The target was thymidylate kinase from Micromonosporaceae.

Target sequence: MILAVEGLDGVGKTTVSRLLAARLNAAHVALPPPELLLRTTALLRRHDSLARYLYYLSAAAATDVVAQSGVLVVADRYVASAHALHLHVAGEAAQILRDLPLPAPTLTVYLTADEQSRRARLNGRATPLDPFEKALNDSEPFRTAVARRLRSGPNTHVIDTTGHAAEDVADAAVKIWDRVVHGGRDASTEH

Starting minibinder sequence: MKYKDPKDGKINTFDRSDLLLMQLLNVLGVEEEEQQETVNQINTGSEKEIIELLRKYVKEMKENQ

In silico complex, binder last:
Amino acid sequence: MILAVEGLDGVGKTTVSRLLAARLNAAHVALPPPELLLRTTALLRRHDSLARYLYYLSAAAATDVVAQSGVLVVADRYVASAHALHLHVAGEAAQILRDLPLPAPTLTVYLTADEQSRRARLNGRATPLDPFEKALNDSEPFRTAVARRLRSGPNTHVIDTTGHAAEDVADAAVKIWDRVVHGGRDASTEH
Amino acid sequence: MKYKDPKDGKINTFDRSDLLLMQLLNVLGVEEEEQQETVNQINTGSEKEIIELLRKYVKEMKENQ
């Protein structure tokens, strides 16, 4: 089973997902893994956007392999991020990649924050923004399109992090998870 | 890609891009003996060649469903 944590940069995904993994006794898996960028540079240089999209989808497939080994996974970004972060990639290859039959997570927790809170968290973050995070930050239309795609998947629950401690956000996410896996809701199967 | 297994505390990794690409090829139903050659074709191929590989395997996957 996979619990995916999705959201724009600066909403607290990493802190919340680490807390969730600890509370649920799960493996924490973050995308993209930084070690792989250094090893795939030649491919990334030739097909920058397409190669990044393939790389993200491959890392998502690897995350599913971890979950299939019987380990509960809390994913800091997953399939929704792979697609949403590559909305700018056009052409036939991107269309094929968007339609690949990657498994849906058991639950997606989509984290939001108001712009002031999001920017404050980014400014306090120890790691600087990467070029893609900078592009998102610099373009409200692009940021809005990415956010819409991140939250539009099945089994997505939204948590507003504005004015809440990461521990309280993680506690809310654990309650949603417990309802989903223990049948606290009606089955969502369509006809 | 790196994670700590909660059952035994061991750190496990997918630390190569080729190994990650093979996981995507598993989703596409590419047979194990073809995977290394297919990874090599993706790593050296033009965008057109990569499209043709992806289209081929998506078609084969749908036919074998």

All structures and binding effects described here were predicted by computation, and none was measured in a laboratory.

The first candidate carried Asp15Glu, and predicted binding was essentially unchanged from the starting design, which remained the reference. Neither side chain made a lasting contact with the target from this binder loop. The substitution kept the negative charge and added only a methylene, so there was probably little for the interface to register.

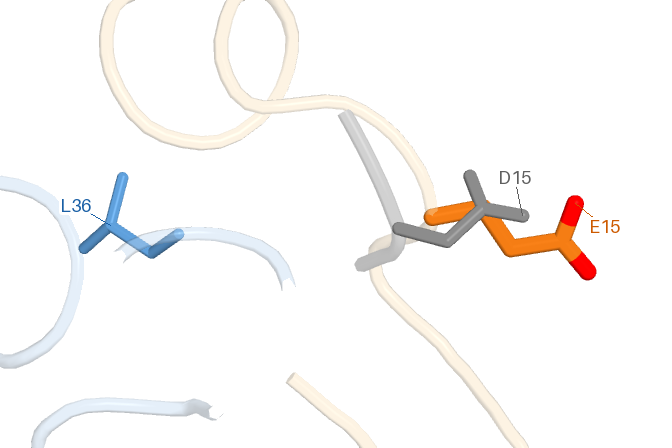
Asp15Glu is shown near target Leu36, with the old side chain in gray, the new one in orange and the target in blue. Dashes in these pictures mark polar contacts in a single prediction; the text follows the consensus of the predictions, so the two can differ.

Leu28Trp/Glu47Lys was computed to be unfavorable and was dropped. In the binder's first helix, Leu28 had rested against target Leu100, and the larger tryptophan reached Leu97 as well. In the third helix, Glu47 had leaned on target Leu50, whereas lysine only grazed Leu50 and Asp48. Binder Leu20 also lost target Ala59, although new contacts appeared elsewhere. Either the bulky ring or the charge reversal could have been responsible.

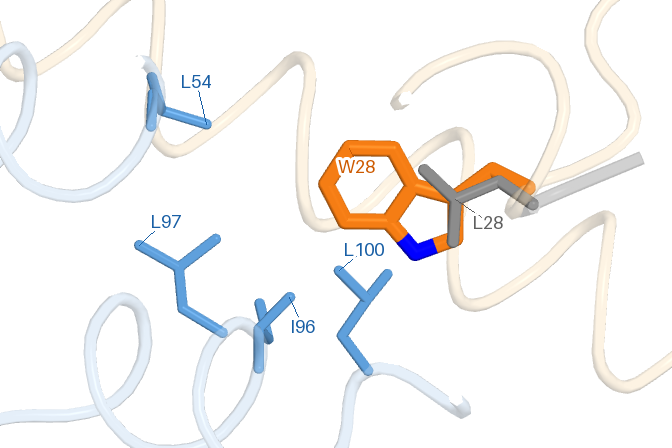
Leu28Trp is shown with target Leu54, Ile96, Leu97 and Leu100.

With Leu20Gln/Leu21Ala, predicted binding was much weaker, and the reference stayed. Both positions lay in the first helix, where Leu20 had sat against target Ser58 and Ala59 and Leu21 had brushed Ser58. The altered binder could not be placed reliably on the target. Making one leucine polar and truncating its neighbor plausibly removed hydrophobic surface needed to seat the helix, though their shares could not be separated.

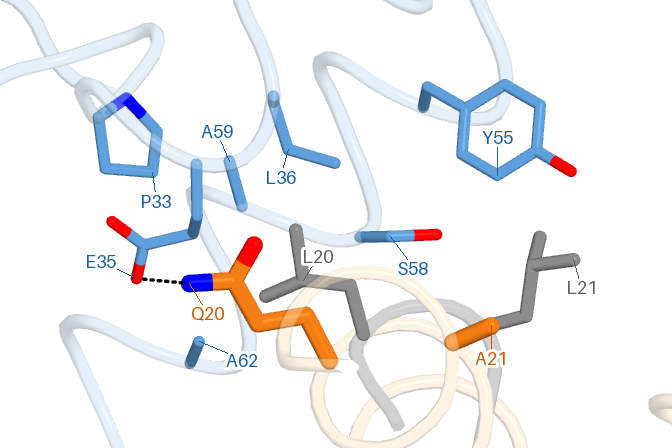
Leu20Gln/Leu21Ala is shown amid target Pro33, Glu35, Leu36, Tyr55, Ser58, Ala59 and Ala62.

Lys2Arg made no appreciable difference to predicted binding and was not kept. On the binder's first strand, both lysine and arginine only skimmed target His28, and the neighboring binder Tyr3 lost its contact with target Ala27. A neutral result was reasonable for an exchange of long, positive side chains at the margin of the interface.

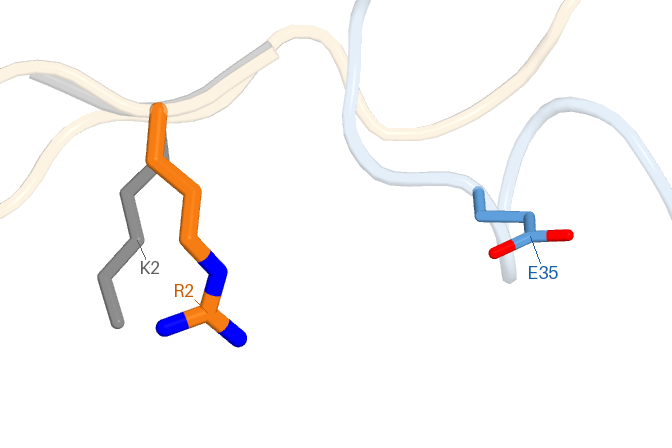
Lys2Arg is shown beside target Glu35.

For Tyr3Phe/Asn43Gln, predicted binding was stronger, and this candidate became the reference. Tyr3 had lain against target Ala27, Val29 and Val66, and phenylalanine kept the two valines, a nonpolar setting that suits a ring without a hydroxyl. In the binder's second helix, Asn43 had been only loosely near target Leu43 and Arg46, while the longer glutamine formed a hydrogen bond to target Tyr55. Binder Met1 also gained target Ala59. Both substitutions made chemical sense, but the improvement could be credited only to the pair.

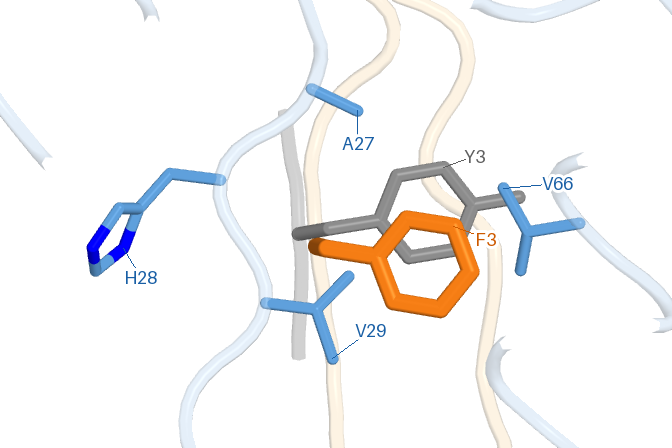
Tyr3Phe is shown with target Ala27, His28, Val29 and Val66.

Next came Asp15Leu/Thr44Val, which was computed to be unfavorable and was set aside. Asp15 had had slight contact with target Glu35 in the new reference. Leucine instead settled against target Ala62, while binder Phe14 lost that same residue, so one contact may simply have displaced another. In the second helix, Val44 preserved the hydrogen bond that Thr44 had made to target Arg46, as might be expected for a backbone interaction. These contacts did not clearly explain the loss.

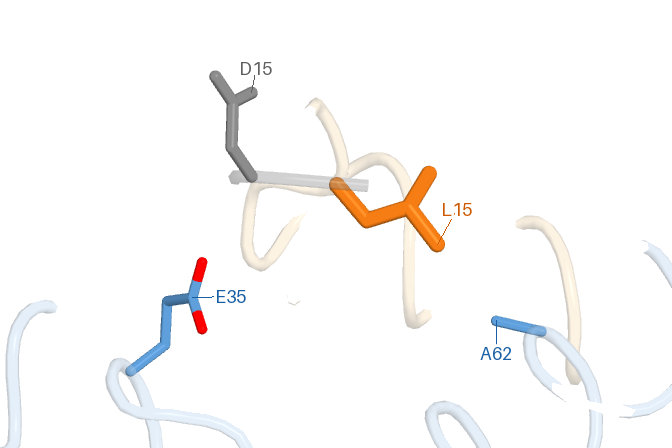
Asp15Leu is shown alongside target Glu35 and Ala62.

Pro6Glu left predicted binding about level, so the proline stayed. From its binder loop, Pro6 had touched target Asn25, Ala26 and Ala27, while glutamate found no stable partner. Binder Met1 and Phe3 also gave up some contacts, and binder Ile50 and Arg55 picked up packing against target Leu50 and Glu92, respectively. Either those gains compensated or this edge of the interface contributed little.

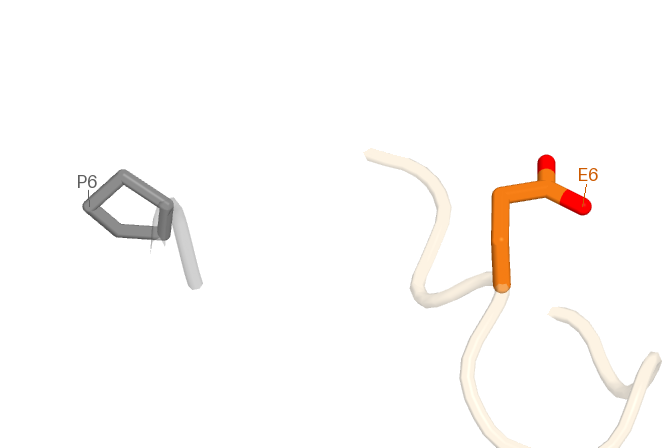
Pro6Glu is shown with the old binder overlaid on the new pose and no target residue close enough to draw.

Phe3Tyr/Leu24Tyr gave much weaker predicted binding and was rejected. The restored Tyr3 touched target Val29 and Val66 just as phenylalanine had. In the first helix, Leu24 had nestled against target Leu57, Ser58 and Leu100, and tyrosine added target Leu54. However, binder Leu20 lost target Pro33, and binder Leu54 lost target Ile96. A large ring with a polar tip may have fitted poorly among the target's leucines and disturbed the surrounding packing, though the reversal at position 3 could also have contributed.

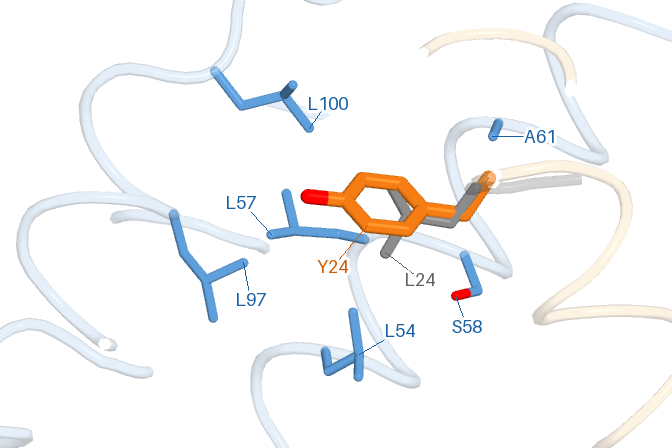
Leu24Tyr is shown among target Leu54, Leu57, Ser58, Ala61, Leu97 and Leu100.

The computed effect of Lys4Phe/Ile50Asp was strongly unfavorable, and neither substitution was retained. On the first strand, Lys4 had grazed target Ala27, and phenylalanine made similarly faint contact with Ser69 and Val71. In the third helix, Ile50 had lain loosely by target Leu43, His47 and Leu54, and aspartate ended up near Leu50 and Leu54. The binder shifted on the target, and its Met1 lost Pro33, Ala59 and a backbone hydrogen bond to Glu35. A charge beside leucines is costly to desolvate, and aspartate is a poor helix former, so Asp50 was a plausible but unproven cause.

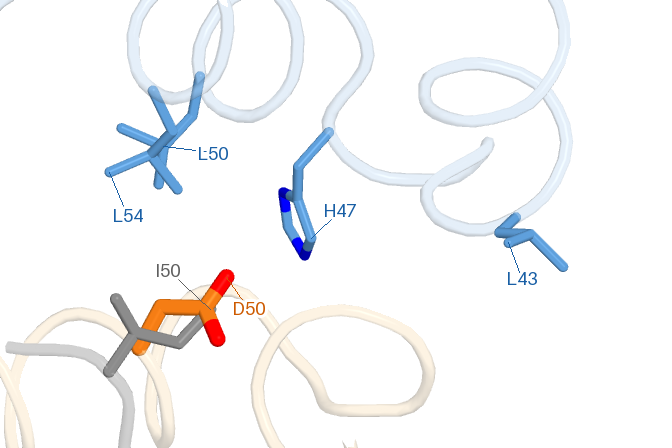
Ile50Asp is shown with target Leu43, His47, Leu50 and Leu54.

Met22Lys strengthened predicted binding and was carried forward in the new reference. Neither methionine nor lysine at this first-helix position engaged the target steadily, so any effect was presumably indirect. Binder Phe3 gained target Val73, binder Leu28 gained target Leu100, and binder Leu54 exchanged target Ile96 for target Leu54, while binder Pro6 lost target Ala27. Lysine may have suited a solvent-facing position better, but the contacts did not establish a mechanism.

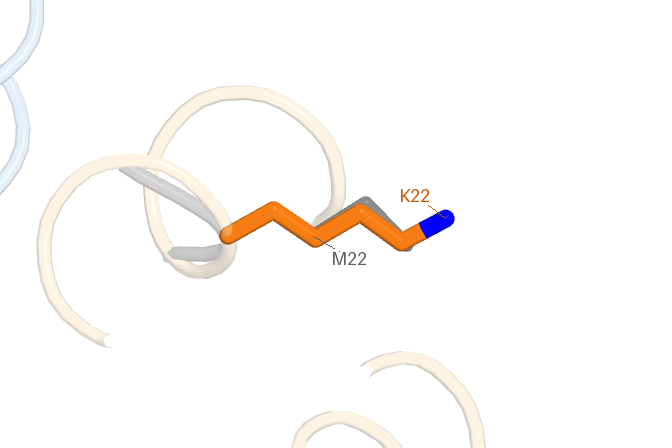
Met22Lys is shown with no target residue near enough to appear.

Leu24Val/Arg55Lys was computed to be roughly neutral, and the reference was unchanged. Valine retained the contacts of Leu24 with target Leu54, Leu57 and Ser58 but no longer reached Leu100. In the third helix, Lys55 preserved the salt bridge that Arg55 had made to target Glu92 and also lay against Glu92 and Ile96. Each substitution conserved the chemistry of its site, which probably explained the tolerance, although a small loss and a small gain might have canceled.

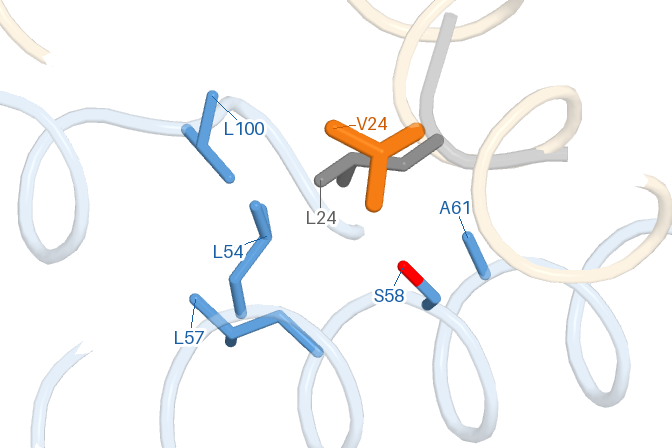
Leu24Val is shown with target Leu54, Leu57, Ser58, Ala61 and Leu100.

Predicted binding also held steady with Val27Met, which was not adopted. Val27, in the first helix, had met the target loop at Pro101 and Leu102. The longer, more flexible methionine kept Leu102, gave up Pro101 and extended to Ala61, Asp64 and Pro103. Meanwhile, binder Leu28 lost target Leu100, and the binder's Leu54 parted from the target's Leu54. The site apparently had room for a longer hydrophobic side chain but offered no net reward for it.

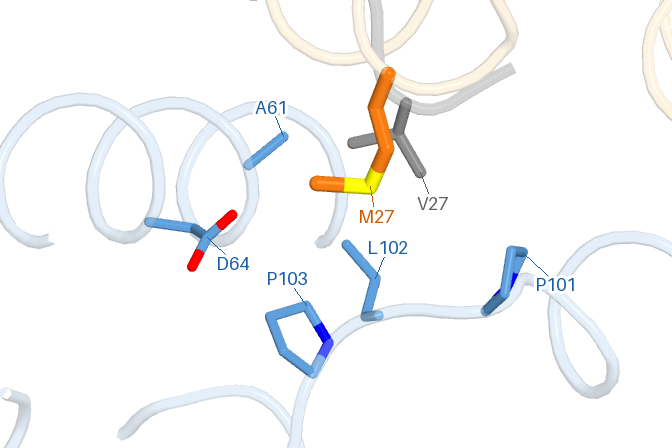
Val27Met is shown next to target Ala61, Asp64, Pro101, Leu102 and Pro103.

Predicted binding was far weaker for Leu24Pro/Glu47Lys, which was discarded. Leu24 had been in contact with target Leu54, Leu57, Ser58 and Leu100, and Glu47 with target Leu50, but no dependable binding arrangement emerged after the substitutions. Proline lacks the amide hydrogen needed for helical hydrogen bonding and could have distorted the first helix where it met the target. Glu47Lys had also appeared in an earlier unfavorable pair and was never tested alone, so it remained suspect too.

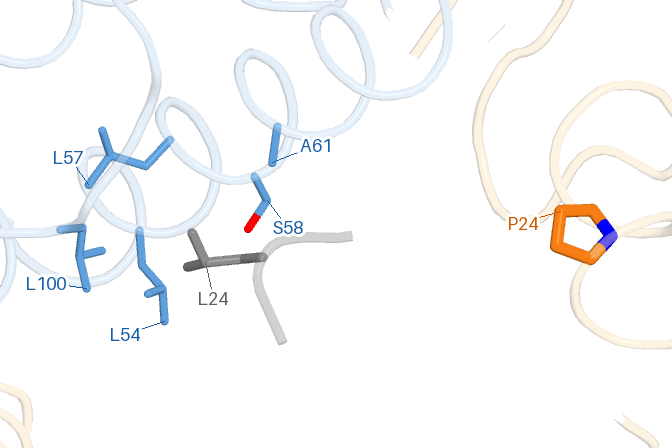
Leu24Pro is shown overlaid on the earlier design's pose, with target Leu54, Leu57, Ser58, Ala61 and Leu100.

Arg16Asp/Asn40Asp was computed to be favorable and became the reference. Arg16, in a binder loop, had had no persistent target contact, and aspartate only brushed target Glu35. Position 40, in the second helix, had no steady partner before or after, and binder Gln43 lost a backbone hydrogen bond to target Arg46. Direct contacts therefore did not account for the gain. The pair made the binder more negative, which might have altered longer-range electrostatics or its own conformational preferences.

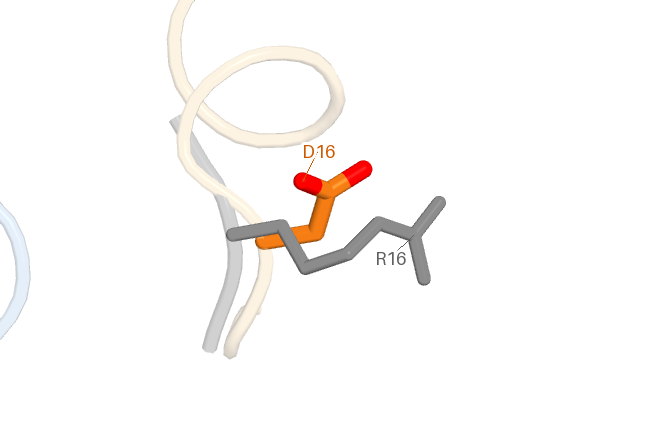
Arg16Asp is shown without target residues, as none was close enough to draw.

Leu20Lys made predicted binding much weaker, and the leucine was retained. In the reference, Leu20 had fitted against target Pro33, Glu35 and Ser58, with a backbone hydrogen bond to Ser58. Lysine kept only the packing against Ser58 and formed no salt bridge with Glu35. Binder Phe3 also lost target Val29, Thr63 and Val73, suggesting that the disturbance spread to the first strand. This single substitution supported a need for a nonpolar side chain here, consistent with the earlier result for the pair containing Leu20Gln.

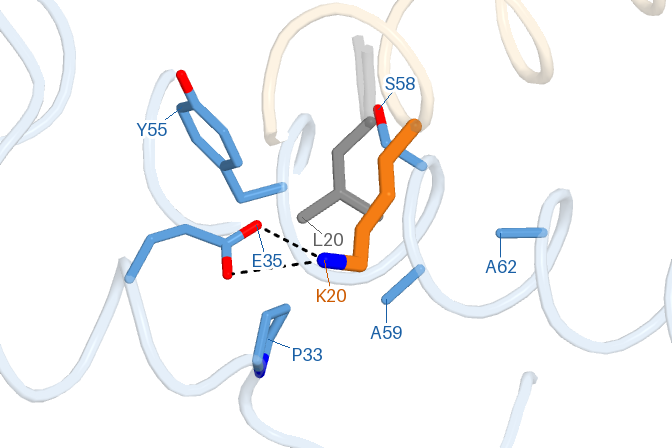
Leu20Lys is shown among target Pro33, Glu35, Tyr55, Ser58, Ala59 and Ala62.

With Lys2Asn/Pro6Tyr, predicted binding was weaker, and the reference stood. Asparagine lost the faint contact of Lys2 with target His28. Pro6 had rested on target Asn25 and Ala26, whereas tyrosine only grazed Pro32 as the binder moved to a different position. Binder Ser17 and Leu21 gained target Thr41 and Leu43, respectively, but binder Met1 lost target Ala59 and binder Phe3 lost target Thr63 and Val73. Since Pro6Glu had been tolerated, the absence of proline alone seemed an unlikely explanation. The bulky tyrosine, the asparagine or both may have unsettled the first strand.

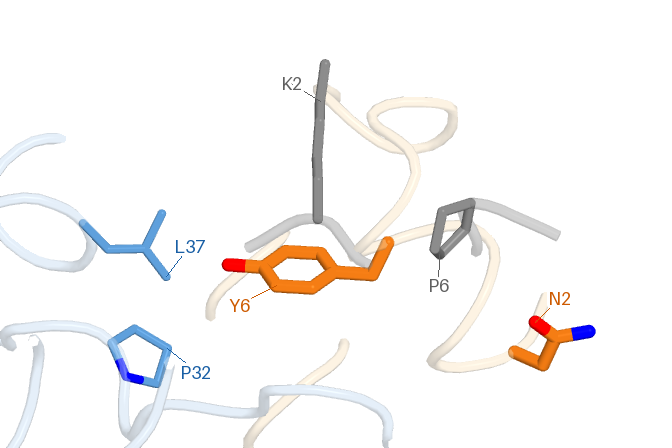
Lys2Asn/Pro6Tyr is shown with the old binder overlaid on the new pose, near target Pro32 and Leu37.

The best design overall combined Tyr3Phe/Arg16Asp/Met22Lys/Asn40Asp/Asn43Gln. Its predicted binding was much stronger than that of the starting design, and its interface was modelled with confidence.

Final minibinder sequence: MKFKDPKDGKINTFDDSDLLLKQLLNVLGVEEEEQQETVDQIQTGSEKEIIELLRKYVKEMKENQ

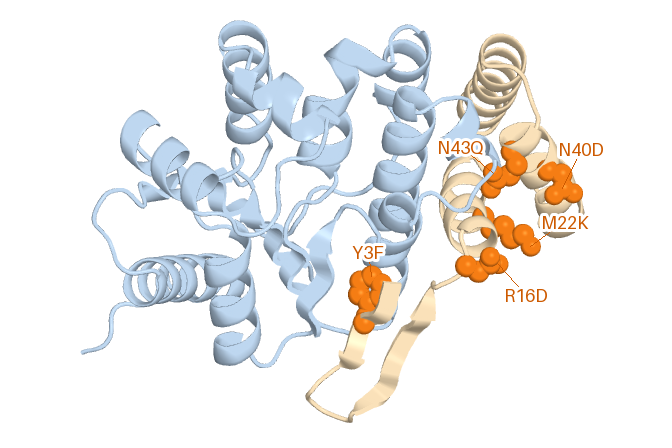
The whole final complex is shown with the target in pale blue, the binder in pale orange and the side chains that differ from the start as orange spheres.

For this target, the predictions favored a largely hydrophobic interface built around the binder's first helix. The clearest preference was for leucine at binder position 20, against target Pro33, Glu35 and Ser58. Position 24 suited an aliphatic side chain facing target Leu54, Leu57 and Ser58, with leucine retained and valine tolerated in a pair. Valine or methionine served at position 27 by target Leu102, and Leu28 covered target Leu100. On the first strand, the favored design placed Met1 against target Val29 and Ala59, and Phe3 against Val29, Ala62, Thr63, Val66 and Val73.

Around that core, the predictions favored binder Gln43 hydrogen bonding to target Tyr55, a result obtained together with Phe3, and accepted arginine or lysine at binder position 55 opposite target Glu92. Nonpolar Ile50 remained against target Leu50. Charged residues at binder positions 16, 22 and 40 were also favored, despite little or no direct contact.

The main thing to avoid, by these predictions, was a charged or polar side chain at binder position 20. Tyrosine or proline at 24, aspartate at 50, tryptophan at 28, lysine at 47 and tyrosine at 6 also called for caution, though each was tested only in combination. Reaching more target residues with a larger side chain did not by itself strengthen predicted binding.